# Fitting a minibinder to a sponge CARD protein

The surface covered here is a set of helices and connecting loops on a CARD domain-containing protein from the sponge Amphimedon queenslandica. Across it lies a 90-residue binder with three helices. Every structure and binding effect described here is predicted by computer, not measured in a laboratory.

Target sequence: NPKDILRTHSDKLVHAISVNLYNVTDALYAKELIPQQTKDEVHVQGVADNKKASNLVYVLEGQLESSLNPEQYLIDICHVLINQQHRTLTDIATSILHQLGECVCVYIISDQYSHYISIH

Starting binder: QISPEILEFARKQGSKMYDFRDDFIEEAEKSSESEEEAEEKKDRFYDIFEELLGKFKTKVKEALENGASDEEIEQLITDFFQDFKEEIQQ

Each variant is built from, and compared with, the best design so far, called the parent sequence. All changes are in the binder.

## The ends and flanks of the interface

In what direction, if any, do Q1G, K42I and E50F move predicted binding? Binder Q1 grazes target Y113 and I117, K42 sits near the like-charged target R87, and E50 touches target Q85 and hydrogen-bonds to T90.

Upward, and this variant becomes the parent sequence. The G1 backbone hydrogen-bonds to target Y113, I42 rests against R87, and F50 covers Q85, H86 and T90. Less repulsion and broader packing may both help, but their effects cannot be separated.

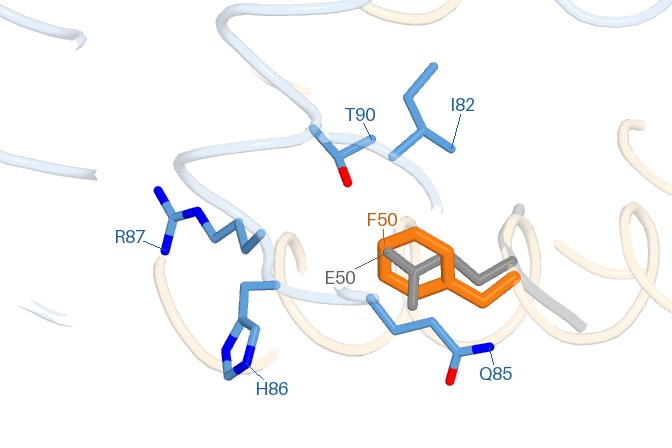
E50F near target Q85, H86 and T90, with the old side chain gray, the new one orange and target residues blue. Only one of the repeated predictions is pictured each time, with dashes for its possible hydrogen bonds; the text counts only contacts that most of the models share.

What do R11F, K57F and E65Y do to predicted binding? Binder R11 forms a salt bridge with target E102 and touches V106, K57 lies along target I108 and Q112, and E65 brushes target Y116.

They impair it severely, so the parent sequence stays. No reliable bound arrangement emerges. Losing the salt bridge could matter, as could fitting rigid rings where flexible side chains lay.

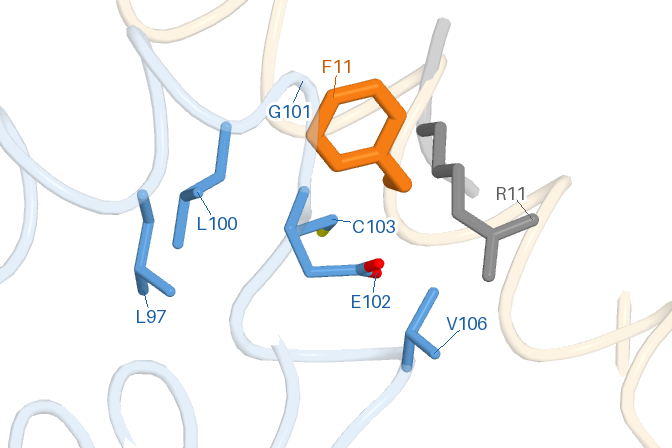
R11F, overlaid on the parent's pose, near target E102, C103 and V106.

What consequence do R11L, L64W and F81G have in the model? Binder R11 pairs with target E102, L64 meets target Q112, Y113 and Y116, and F81 covers target C103 and C105.

Predicted binding becomes much weaker, and the changes are dropped. L11 touches target E102, C103 and V106 without a charge pair, W64 adds I109, and G81 loses contact. The added packing probably cannot repay a lost salt bridge and a missing ring, especially as glycine tends to destabilize helices.

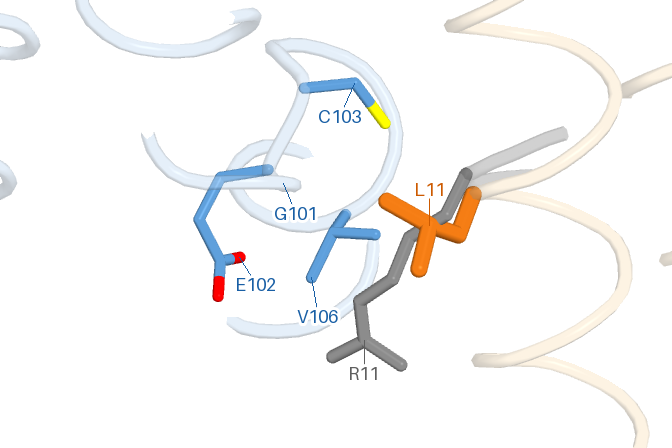
R11L beside target E102, C103 and V106.

## The hydrophobic middle

Which way do M17Q, L53Q and F56A shift predicted binding? Binder M17 has no lasting target contact, L53 sits against target V104 and I108, and F56 against target C105, I108 and I109.

Steeply downward, so none is kept. The model cannot place this variant with confidence. A polar amide and a small methyl group are likely poor substitutes for large nonpolar side chains on this greasy patch.

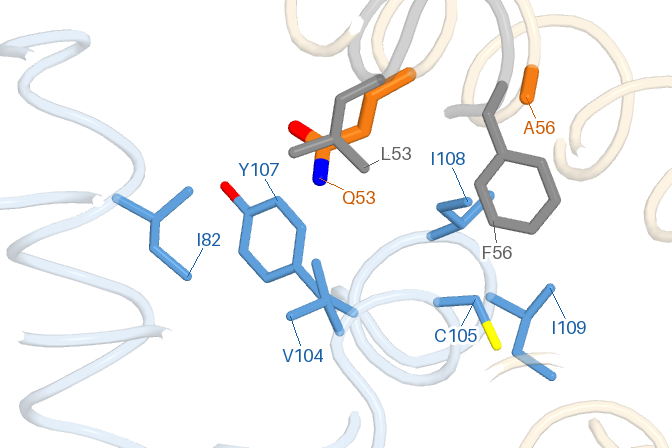
L53Q and F56A near target V104, C105, I108 and I109.

How do S15H, L53Q and I73L affect predicted binding? Binder S15 skims target H98, L53 contacts target V104 and I108, and I73 touches target I109.

They impair it, and the parent sequence stands. H15 settles against target H98, but Q53 keeps only I108 and L73 leaves I109. Thinner hydrophobic coverage is a plausible cause, although L53Q again has company.

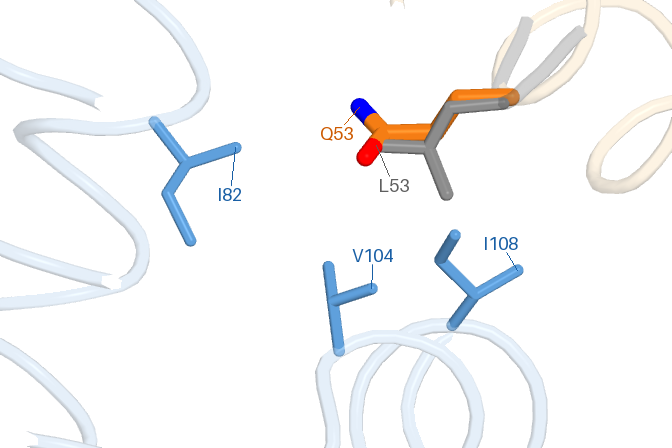
L53Q beside target I82, V104 and I108.

## Around the target's Q85–T90 stretch

What follows from F50Y, L64D and Q89L? Binder F50 covers target Q85, H86 and T90, L64 meets target Q112, Y113 and Y116, and binder Q89 makes no steady contact.

Predicted binding becomes stronger, making this the new parent sequence. Y50 retains packing with target Q85 and T90 while hydrogen-bonding to T90 and the backbone of H86 and R87. D64 touches target Y113 and hydrogen-bonds to S114, while L89 stays off the target. Tyrosine's hydroxyl offers an attractive explanation, though this variant does not isolate it.

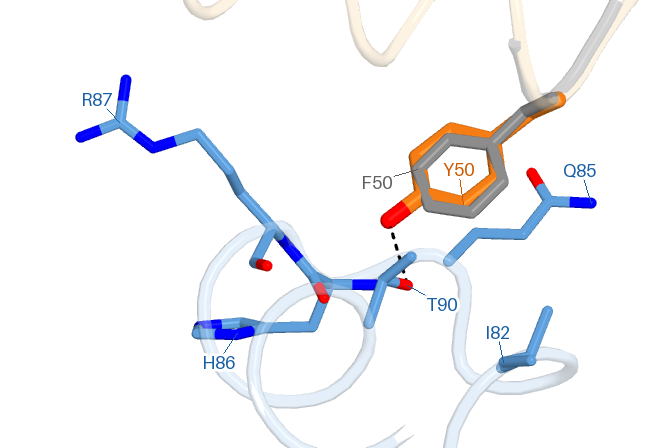
F50Y among target Q85, H86, R87 and T90.

In what direction does Y50E alone move predicted binding? Binder Y50 supplies both ring packing and hydrogen bonds along the target's Q85–T90 stretch.

Sharply downward, and tyrosine stays. No dependable complex is predicted. This single change shows how heavily the parent sequence relies on Y50, probably because glutamate offers no ring and is costly to pull from water. The starting binder does dock with E50, so the surrounding sequence matters too.

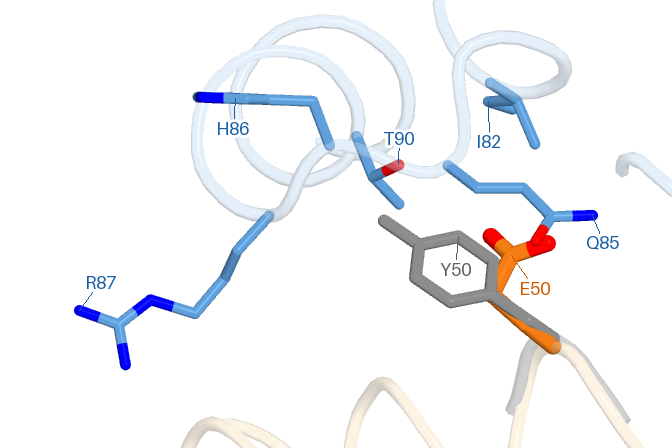
Y50E, overlaid on the parent's pose, near target Q85, H86, R87 and T90.

What do R11I, D43M and I77Y do to modelled binding? Binder R11 and D43 form salt bridges with target E102 and R87 respectively, and I77 touches target I109.

They impair it greatly and are discarded. The binder's placement becomes uncertain. Both charge pairs are removed and a larger ring may crowd target I109, so the fault could lie with any of them.

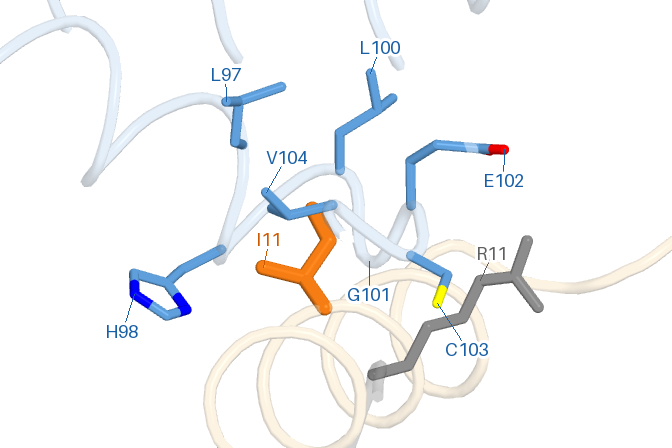
R11I near target G101, E102 and C103.

What consequence do L7E, F49W and Y50R have? Binder L7 touches target V106 and Y116, F49 rests on target T90 and V104, and Y50 lies against target Q85 and T90.

Predicted binding becomes far weaker, leaving the parent sequence in place. The model finds no convincing fit. Plausibly, E7 brings charge to a nonpolar contact, W49 is too bulky, or R50 is repelled by target R87.

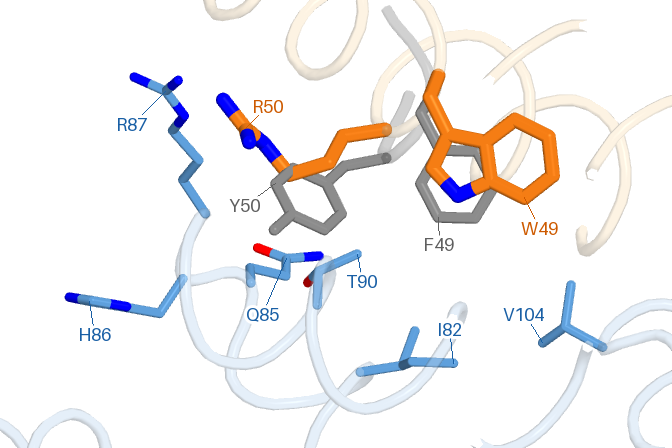
Y50R and F49W near target Q85, R87, T90 and V104.

## The target's Q112–Y116 patch

Where, if anywhere, do S15L, R21M and D64I move predicted binding? Binder S15 grazes target H98, R21 pairs with target D91, and D64 touches target Y113 and hydrogen-bonds to S114.

It stays about level, so the parent sequence is retained. L15 reaches target G101, M21 only brushes T94, and I64 lies against Q112, Y113 and Y116. Better packing may offset the lost salt bridge, or each change may matter little.

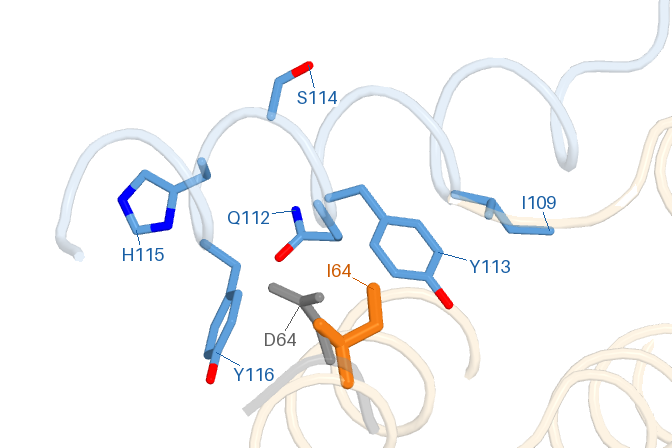
D64I beside target Q112, Y113, S114 and Y116.

What does D64L do by itself to predicted binding? Binder D64 holds the hydrogen bonds to target S114 and contacts Y113.

It enhances binding in the model, and the variant becomes the parent sequence. The restored leucine gives up those bonds and nestles against target Q112, Y113 and Y116. Nonpolar contact with the tyrosines seems worth more here. The earlier gain therefore probably came despite L64D: a change can travel with an improvement without causing it.

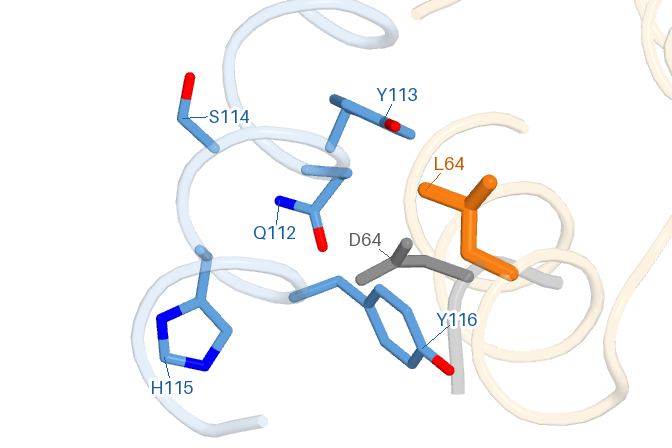
D64L among target Q112, Y113, S114 and Y116.

## The polar rim and its neighbors

What results from G14D, E39L and D43Y? Binder G14 lightly touches target C103, while E39 and D43 both form salt bridges with target R87.

Predicted binding becomes much weaker, and nothing is carried forward. No trustworthy docking is found. Target R87 loses its acidic partners, and aspartate may not fit where glycine leaves room.

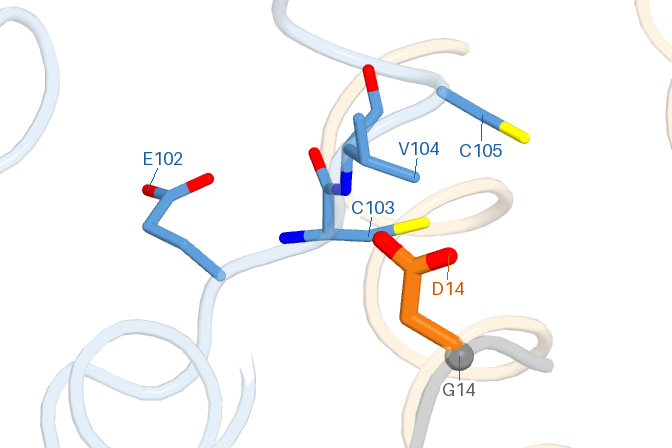
G14D, overlaid on the parent's pose, near target E102, C103 and V104.

Which way does E39Q alone move predicted binding? Binder E39 is paired with target R87.

Neither way appreciably, and the parent sequence keeps E39. Q39 makes no lasting target contact, so this salt bridge appears dispensable, perhaps because binder D43 still serves R87. That shifts suspicion in the previous variant toward G14D or D43Y, although leucine at 39 is never tested alone.

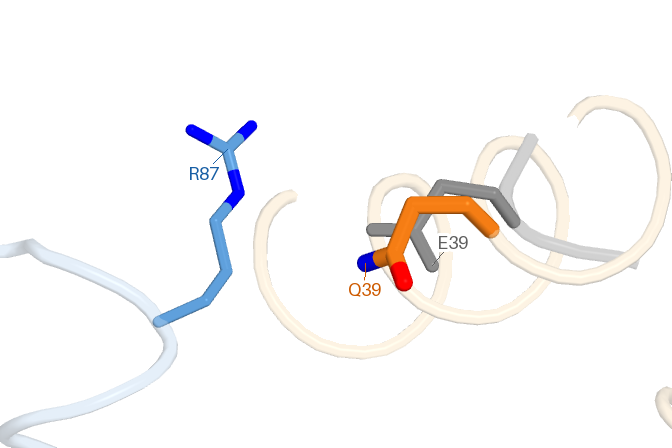
E39Q beside target R87.

What do R11I, S15Q and Y18R do to predicted binding? Binder R11 engages target E102 and V106, S15 skims target H98, and Y18 lies across target T94, S95 and H98, hydrogen-bonding to S95.

They impair it heavily and are set aside. The model settles on no reliable complex. Every variant that replaces R11 fares badly, which suggests its charge matters, but losing the Y18 ring could be just as costly.

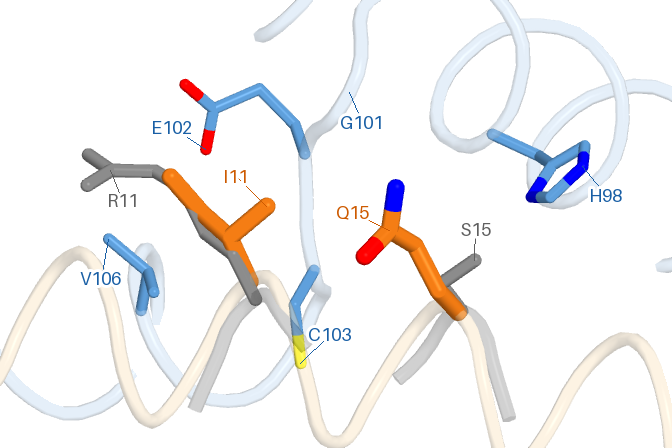
R11I and S15Q, overlaid on the parent's pose, near target H98, E102 and V106.

What consequence do I2F, Y50Q and I73L have? Binder I2 contacts target I109, I73 just reaches it, and Y50 rests on target Q85 and T90, hydrogen-bonding to T90 and the H86 backbone.

Predicted binding becomes far weaker, so the parent sequence holds. F2 spreads over target V106, I109 and S110, and L73 loses contact. Q50 touches target Q85 and hydrogen-bonds to T90 and the I82 backbone. These contacts do not explain so large a drop, though hydrogen bonds may be unable to replace a ring at 50.

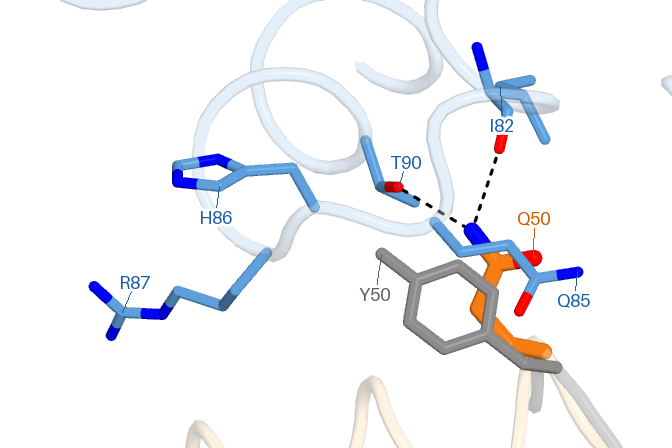
Y50Q among target I82, Q85, H86 and T90.

In what direction do G1Q, F49Y and Y50L move predicted binding? The binder's G1 backbone hydrogen-bonds to target Y113, F49 touches target T90 and V104, and Y50 both packs and hydrogen-bonds along target Q85–T90.

Downward, and the changes are not kept. Q1 only grazes target Y113, Y49 loses V104, and L50 touches Q85 and T90 without hydrogen bonds. Each loss could contribute.

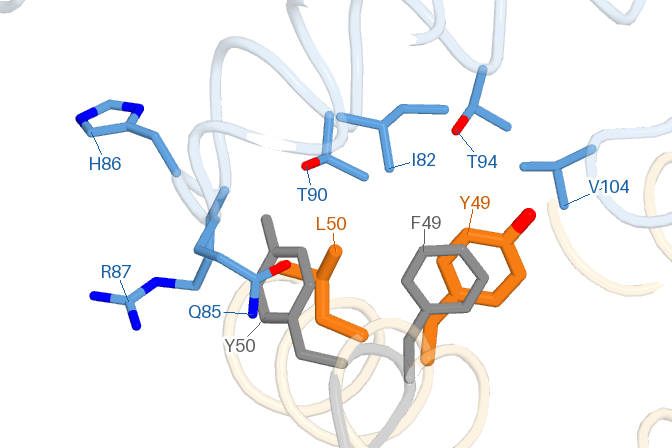
Y50L and F49Y near target Q85, T90 and V104.

## What this target wants from a binder

The best design is the variant made by D64L. It differs from the start by Q1G, K42I, E50Y and Q89L, and is predicted to bind far better, with a confidently modelled interface.

Final binder: GISPEILEFARKQGSKMYDFRDDFIEEAEKSSESEEEAEEKIDRFYDIFYELLGKFKTKVKEALENGASDEEIEQLITDFFQDFKEEILQ

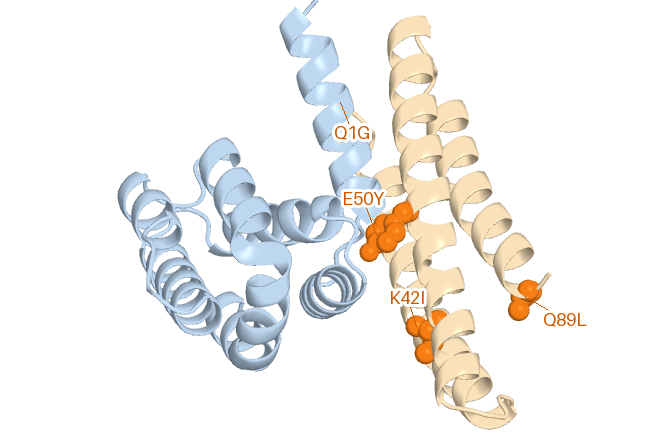
The whole final complex, with the target pale blue, the binder pale orange and side chains that differ from the start as orange spheres.

The predictions favor a nonpolar center, with binder L7, F49, L53, F56, V60, I77, F80 and F81 covering target V104, C105, V106, I108 and I109. Single changes give the firmest evidence on either side of it: tyrosine over glutamate at binder 50, where a ring and hydroxyl suit target Q85–T90, and leucine over aspartate at 64, against target Y113 and Y116.

Around the rim, they favor keeping binder R11 opposite target E102, D43 opposite R87 and Y18 across T94, S95 and H98, though these inferences rest on combined changes, as does the case for G1 and I42. Binder Y46 also spans target R87, T90 and D91 but is never varied, while the charge on E39 appears optional.

The predictions argue against shrinking the central side chains or making them polar, removing the ring at 50, and trading the charges at 11 and 43 for hydrophobic bulk.